# Fitting a minibinder to a Rhizobium plasmid stabilization protein

An aspartate sits on a helix of our target, a negative charge right next door to a greasy patch of leucine, isoleucine and valine. The target is a plasmid stabilization system protein from Rhizobium, and the design facing this mixed surface is a 68-residue minibinder.

Target sequence: MRYTVRLSVAARDDVDALLNYLVPRAGEVAAQNYIDRLQTFLEGFQNFPKRGTVRGEIRDGLRIVGFERSLSIAFTVEGETVYILRIMSGGQELRLDEE

Starting binder: NKKRLTFKDAKKIAKILKKLKEKGASKSEAKKIGLAIIEALGLDSEAARRRAERLLEIILFFLFGTEQ

Backbone model:
Amino acid sequence: MRYTVRLSVAARDDVDALLNYLVPRAGEVAAQNYIDRLQTFLEGFQNFPKRGTVRGEIRDGLRIVGFERSLSIAFTVEGETVYILRIMSGGQELRLDEE
Amino acid sequence: NKKRLTFKDAKKIAKILKKLKEKGASKSEAKKIGLAIIEALGLDSEAARRRAERLLEIILFFLFGTEQ
Repeated sequence: MRYTVRLSVAARDDVDALLNYLVPRAGEVAAQNYIDRLQTFLEGFQNFPKRGTVRGEIRDGLRIVGFERSLSIAFTVEGETVYILRIMSGGQELRLDEE
Repeated sequence: NKKRLTFKDAKKIAKILKKLKEKGASKSEAKKIGLAIIEALGLDSEAARRRAERLLEIILFFLFGTEQ
């Protein structure tokens, strides 16, 4: 295990919004199972951080990877840390000016 | 009495732990407090307690990432 994974404030807010959307529509059990799978996926960055598509034209070092064809995860790899910047549902535009 | 940790319960726990992080608590310190809160809820089965503890680990991950 080499990399530490951290989430930005914006990424944590994205997860909160996702849960607020999922729980009423799918129920608490299904929402918890979905978030559990997302956590496992994000923990995988500890060993395999250089995933997804490099989008350096948007921001130096930016990468975007999909999760279960439902989310786009924007992140950077800086030193031994993976910073999860945003966790966006389909159709959302990427905004990186938030902290 | 209490049969399961609800989504509302989880949000309250997350707010408490977020404030602890903002005040400088480590992930392990936040975990101890989260476990104490779950104990205090009085969940009425071992299965319900295990599910609540799993949800606590999810909350800790999103607040602290993979830090120890």

All structures and binding effects here are model predictions, so experiments might tell a different story.

At the outset, the binder's third helix lays F61 and F62 on the greasy patch, while its R54 pairs with that aspartate, target D36. Binder F7, on the first helix, rests against target L19 and V23, and the binder's tail runs beside the target strand carrying V5 and R6. Each step applies script-chosen swaps to the incumbent, the best design so far. Swaps always refer to binder residues.

## 1. F7N + F62D

With F7N + F62D, predicted affinity falls far below that of the starting design. In the incumbent, F7 covers target L19, V23 and E28, while F62 nestles among target residues including L7, V15, I35 and L38. The variant cannot be placed reliably. Small polar side chains probably suit these surfaces poorly, especially aspartate, whose charge is costly to bury.

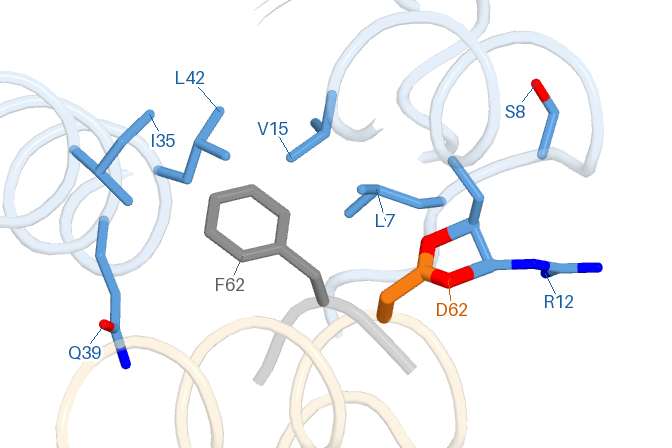
F62D near target L7, V15, I35 and L42, with the old side chain in gray, the new one in orange and target residues in blue. Each close-up shows one of several predicted models, with close polar atoms joined by dashes; the text goes by what most predictions agree on, which may be fewer bonds.

## 2. R4V + K11E + T66Q

In the R4V + K11E + T66Q variant, the binder's modelled hold on the target is much weaker. Beforehand, binder R4 has no steady partner and K11 hydrogen-bonds to target N20. In the tail, T66 hydrogen-bonds to the backbone of target V5 and lies against target Q46. No trustworthy binding position emerges afterward, so the trouble could lie at either end of the binder.

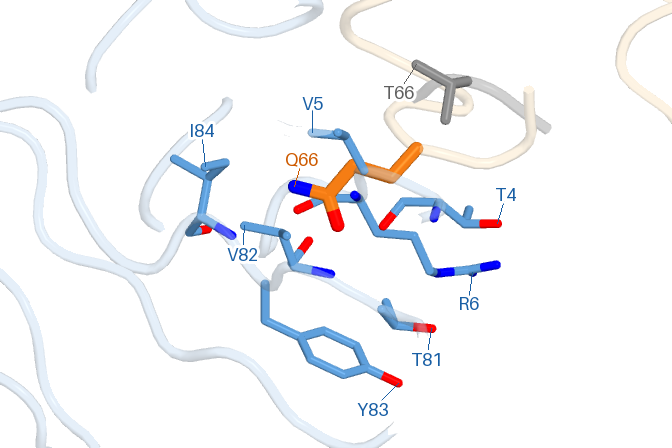
T66Q near target T4, V5, R6 and Y83, with the variant laid onto the earlier design's pose.

## 3. F7W + F62W + G65A

The predicted consequence of F7W + F62W + G65A is greatly weakened binding. Both interface phenylalanines grow, and the tail glycine that grazes target V5 and R6 gains a methyl group. The new contacts are uncertain. Tryptophan may crowd the patch around binder position 62, or alanine may restrict the tail's backbone, but this step cannot separate those possibilities.

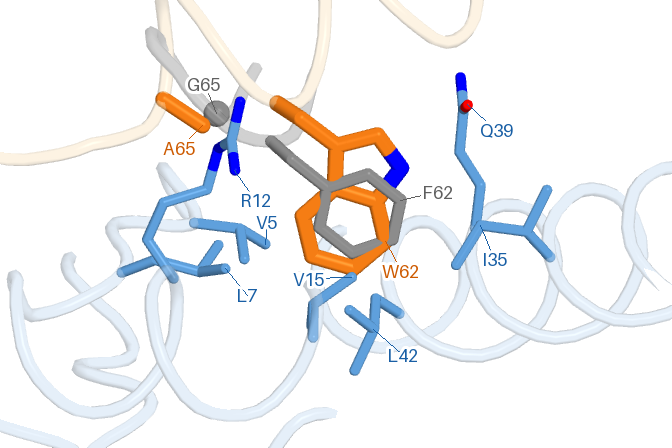
F62W and G65A with target V5, L7, V15, I35 and L42.

## 4. E57Q + T66Q

With E57Q + T66Q, computed affinity drops steeply. Binder E57, on the third helix, only brushes target Q39, whereas T66 ties the tail to target V5. That makes T66Q the likelier suspect, since branched threonine favors the extended backbone used in strand pairing. Without a dependable model of the complex, though, the lost charge cannot be ruled out.

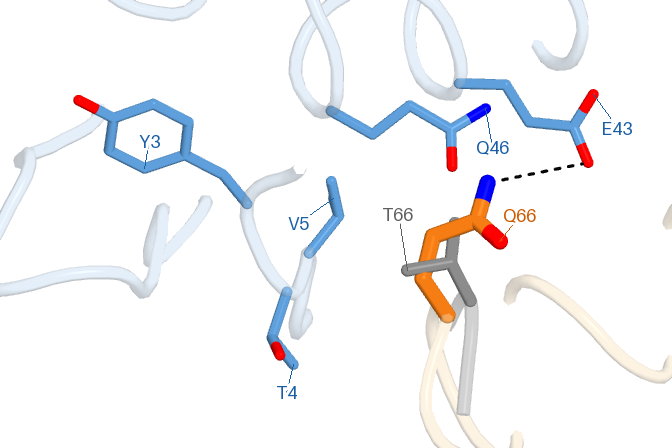
T66Q beside target Y3, T4, V5 and Q46.

## 5. T6S + L55E

T6S + L55E leaves expected affinity greatly diminished versus the incumbent. Binder T6, in the opening loop, hardly reaches target E28, while L55 on the third helix leans on target Q32. Where the variant would sit is unclear. Glutamate may be a poor substitute for leucine's packing, and it brings negative charge toward a target helix that already carries E28 and D36.

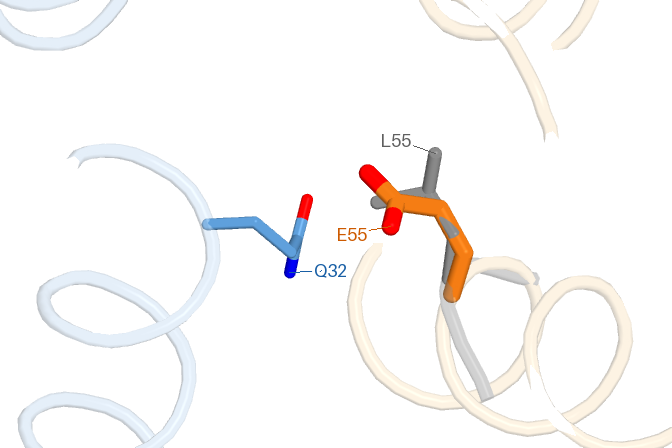
L55E opposite target Q32.

## 6. R54L + L63V

In the R54L + L63V variant, the predicted grip is far weaker. Both swaps fall on the third helix, where R54 forms a salt bridge with target D36 and L63 just skims target R12. No convincing complex results, but leucine cannot pair with a carboxylate, so losing the salt bridge is a plausible cause.

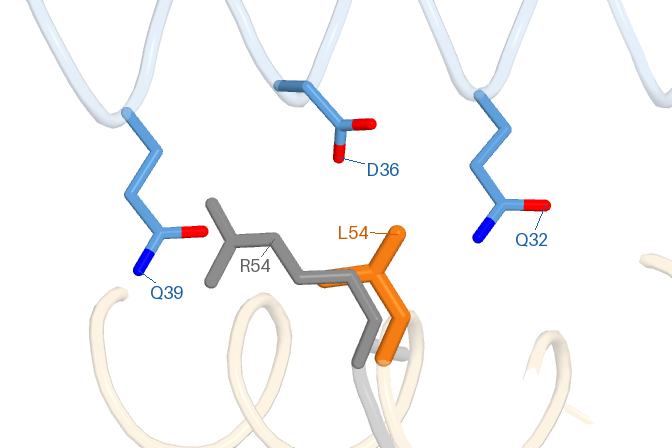
R54L with target Q32, D36 and Q39.

## 7. L55T + I58H + T66Q

The computed consequence of L55T + I58H + T66Q is weakened binding. Binder T55 trades leucine's packing on target Q32 for a hydrogen bond. H58 keeps isoleucine's contact with target I35 and D36 and adds a hydrogen bond to the latter. Q66 retains the backbone pairing with target V5 but loses threonine's additional bond and packing there.

Elsewhere, binder F7 and R51 pick up target N20 and Q32 respectively, while F62 loses target L42. The new polar contacts apparently fail to repay what is given up.

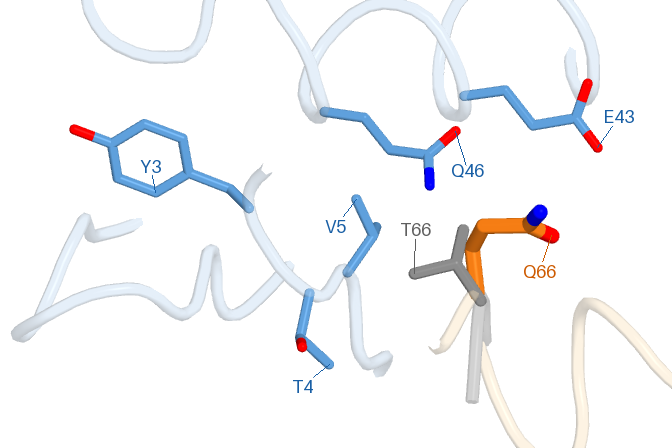
T66Q alongside target T4, V5, E43 and Q46.

## 8. G65M + E67W

With G65M + E67W, modelled affinity falls sharply. Binder M65 now presses on target V5, W67 spreads over target R6, L7, S8 and Y83, and both pair with the backbone of target L7.

However, the salt bridge from binder E67 to target R6 disappears, and binder F61 and F62 lose target L7 and L38 respectively. The bulkier tail may gain its contacts at the expense of more valuable ones.

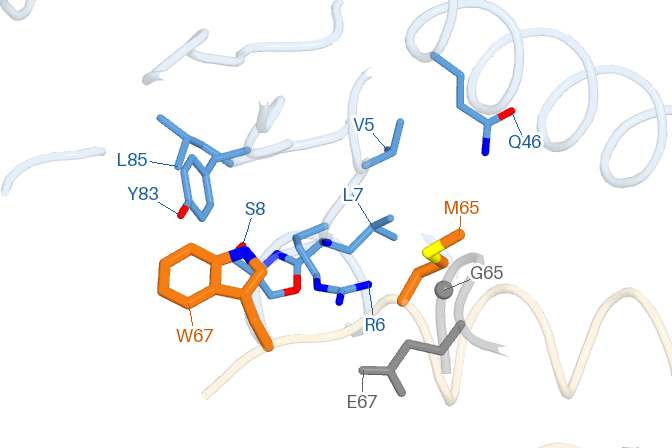
E67W and G65M near target V5, R6, L7, S8 and Y83, with the old binder laid onto the new pose.

## 9. F7M + D9E

After F7M + D9E, predicted affinity is diminished versus the incumbent, which is still the starting design. Like phenylalanine, M7 touches target L19, V23 and E28 and keeps the backbone hydrogen bond to E28. Binder position 9, also on the first helix, has no lasting target contact in either form. The contacts do not explain the loss, though flexible methionine may fit less snugly than a flat ring.

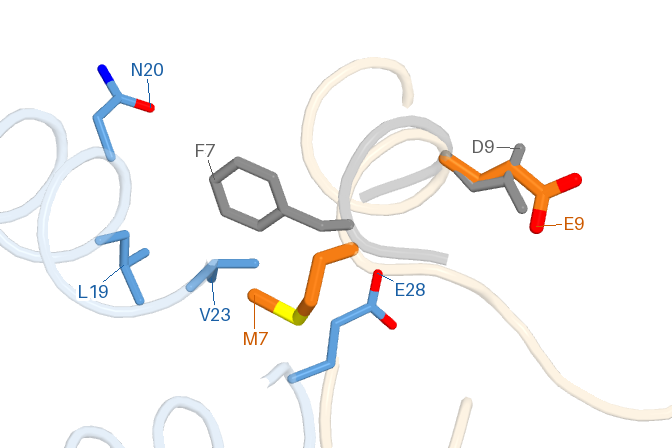
F7M and D9E with target L19, N20, V23 and E28.

## 10. F7W + E67D

In the F7W + E67D variant, the binder's computed hold is stronger, and this becomes the incumbent. W7 keeps phenylalanine's contacts with target L19, V23 and E28, and the shorter D67 preserves the salt bridge to target R6. Binder K11 loses its hydrogen bond to target N20.

No new contact accounts for the gain, which could come from the broader ring or the less flexible acid. Tryptophan is evidently tolerable at position 7, pointing suspicion in step 3 toward the other swaps.

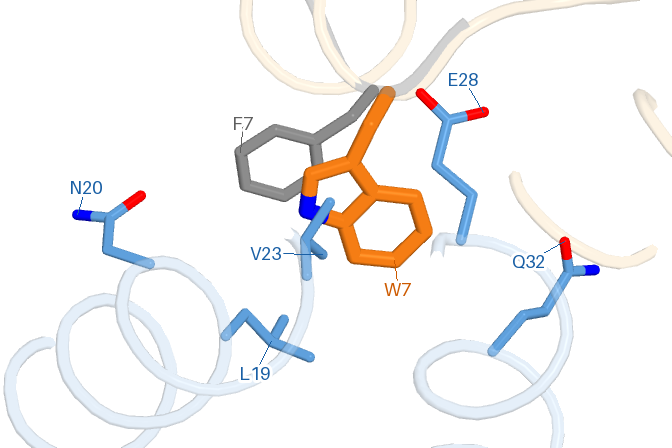
F7W against target L19, N20, V23 and E28.

## 11. W7F + D9E + I58N

The expected consequence of W7F + D9E + I58N is strengthened binding, so all three swaps carry forward alongside D67. Where I58 simply rested against target I35 and D36, N58 stays on I35 and hydrogen-bonds to target D36 and Q39. A small amide that can both donate and accept hydrogen bonds seems well matched to this polar rim.

The restored F7 keeps the same partners, and E9 stays out of steady contact. Binder K11 regains target N20, while F62 lets go of target L42. Asparagine is an appealing explanation, but its effect is not isolated.

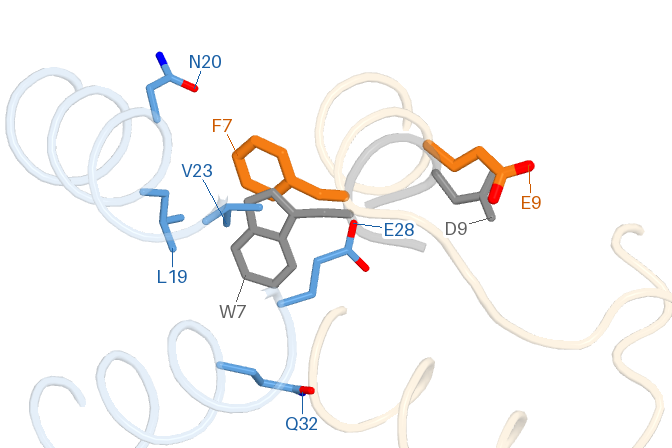
W7F and D9E near target L19, N20, V23 and E28.

## 12. L55Y + N58H + F62R

With L55Y + N58H + F62R, predicted affinity sinks far below the new incumbent's. Y55 stays against target Q32 and adds a hydrogen bond to target E28. H58 touches target Q32, I35 and D36, keeping the bond to D36 but dropping the one to Q39.

R62 finds a salt bridge with target D16 and still meets target V15, yet gives up target L7, I35 and L38. An added charge pair is probably poor compensation for putting arginine on a greasy patch.

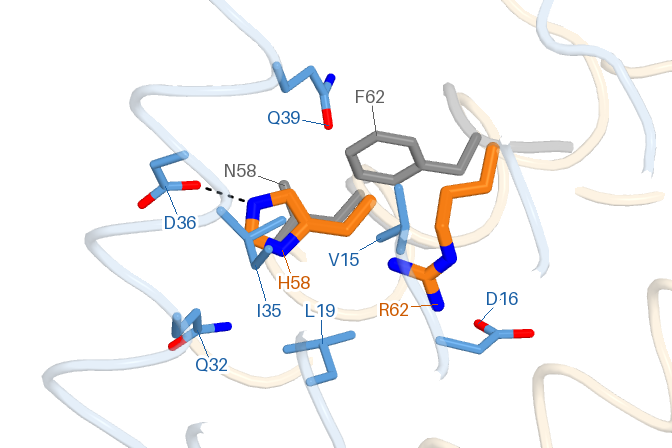
F62R and N58H with target V15, D16, I35, D36 and Q39.

## 13. R54N + D67E

R54N + D67E leaves modelled affinity diminished. In the incumbent, R54 lies along target Q32, hydrogen-bonds to target N33 and forms a salt bridge with target D36. Short, neutral N54 manages only a hydrogen bond to D36. Binder E67 still pairs with target R6, and F62 gains target Q39. As in step 6, arginine's reach and charge look valuable, although undoing E67D may also contribute.

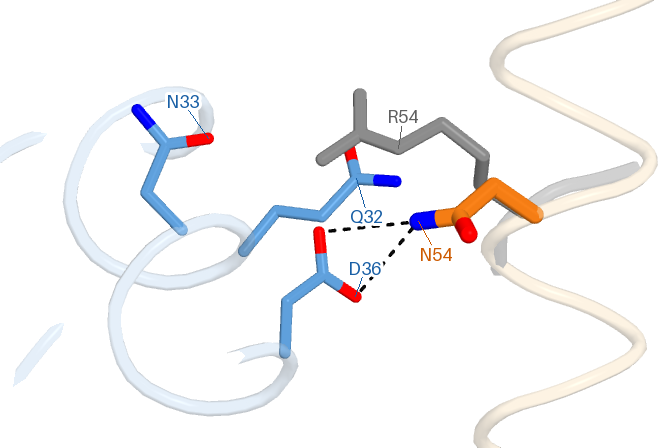
R54N facing target Q32, N33 and D36.

## 14. F7Y + K11Q + F62L

In the F7Y + K11Q + F62L variant, the predicted hold is about unchanged, and the incumbent stays. Y7 preserves the ring's contacts and adds a hydrogen bond to target N20, which Q11 also engages as lysine did. L62 keeps only target V15 of phenylalanine's partners. Either a smaller hydrophobic residue suffices there, or gains on the first helix offset its cost.

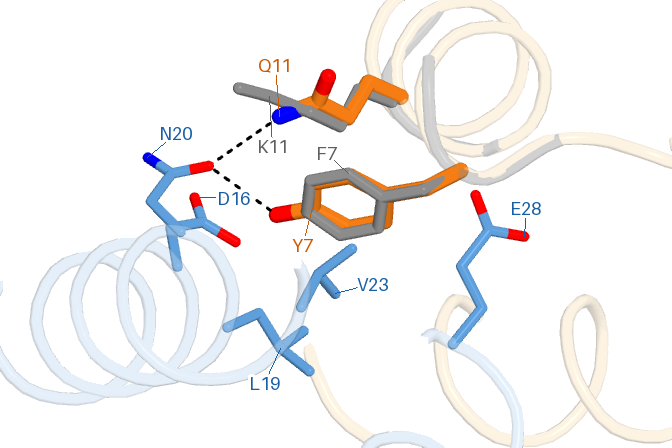
F7Y and K11Q with target L19, N20, V23 and E28.

## 15. F7M + K27R

The modelled consequence of F7M + K27R is weakened binding. Binder position 27, on the second helix, makes no steady target contact before or after. M7 holds on to target V23 and E28 but loses target L19, while F62 gains target Q39. Methionine has now fared worse with two different companions away from the interface, strengthening the case for a ring at position 7.

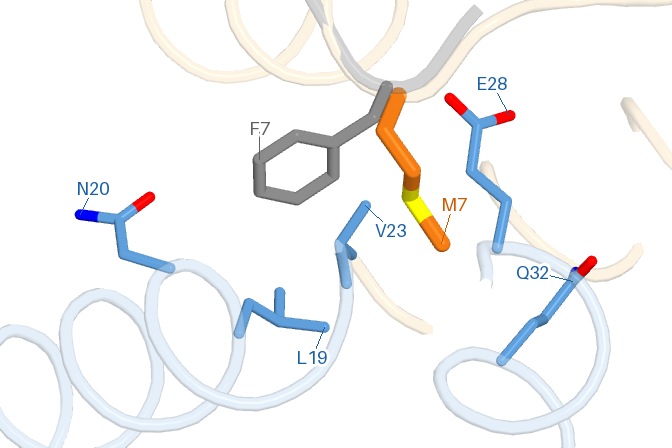
F7M beside target L19, V23 and E28.

## 16. R4K + R51E + N58E

With R4K + R51E + N58E, expected affinity plunges. In the incumbent, R4 in the opening loop and R51 on the third helix form salt bridges with target E28. R51 also hydrogen-bonds to target Q32, and N58 to target D36 and Q39. The variant has no reliable placement, but the old arrangement would put new acids opposite target E28 and D36, making repulsion a likely explanation.

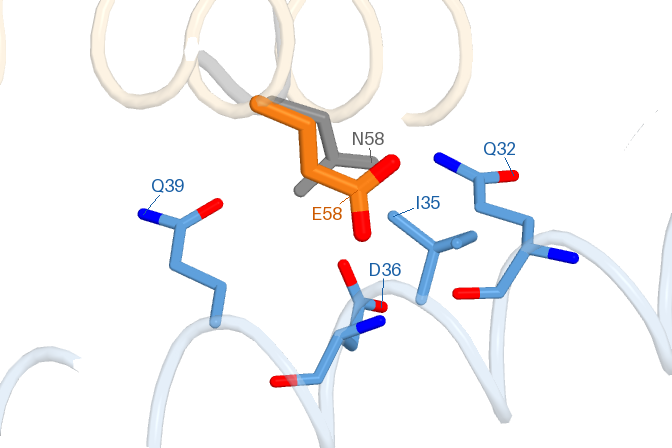
N58E near target Q32, I35, D36 and Q39, with the variant laid onto the earlier design's pose.

## The resulting design

The best design is the one from step 11, which differs from the start by D9E + I58N + E67D. Its predicted binding is far better than the starting design's, and its interface is modelled with confidence.

Final binder: NKKRLTFKEAKKIAKILKKLKEKGASKSEAKKIGLAIIEALGLDSEAARRRAERLLENILFFLFGTDQ

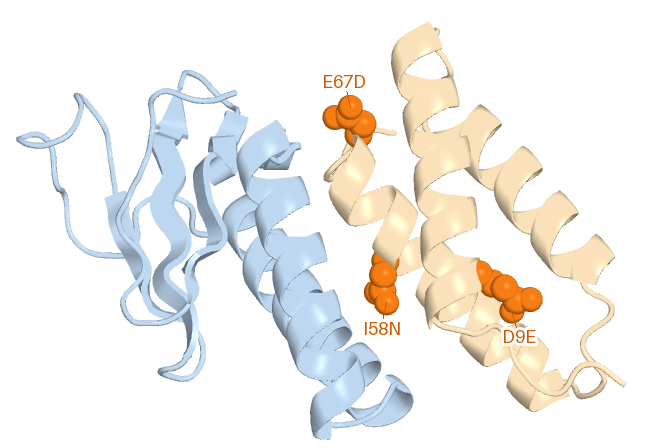
The whole final complex, with the target in pale blue, the binder in pale orange and side chains that differ from the start as orange spheres.

## What this target wants

The predictions favor a hydrophobic center with a chemically matched rim, though swaps always came in groups, so individual preferences are inferences. Binder F61, never varied, and F62 cover the patch around target L7, V15, I35, L38 and L42. At binder position 62, phenylalanine is the best-supported choice and leucine passes in one combination. Binder position 7 favors an aromatic ring over target L19 and V23, with a hydrogen-bonding residue at position 11 for target N20.

Around the rim, the models favor binder arginines at 4, 51 and 54 facing target E28 and D36, leucine at 55 against target Q32, and asparagine at 58 between target D36 and Q39. The binder's tail does best with glycine at 65, threonine at 66 beside target V5, and an acid at 67, possibly aspartate for preference, to meet target R6.

The predictions argue against charge or tryptophan at binder position 62, methionine or asparagine at 7, acids at 51, 55 or 58, glutamine at 66, and a bulky tail. Extra contacts alone are a poor guide when they cost the binder its existing packing or charge pairing.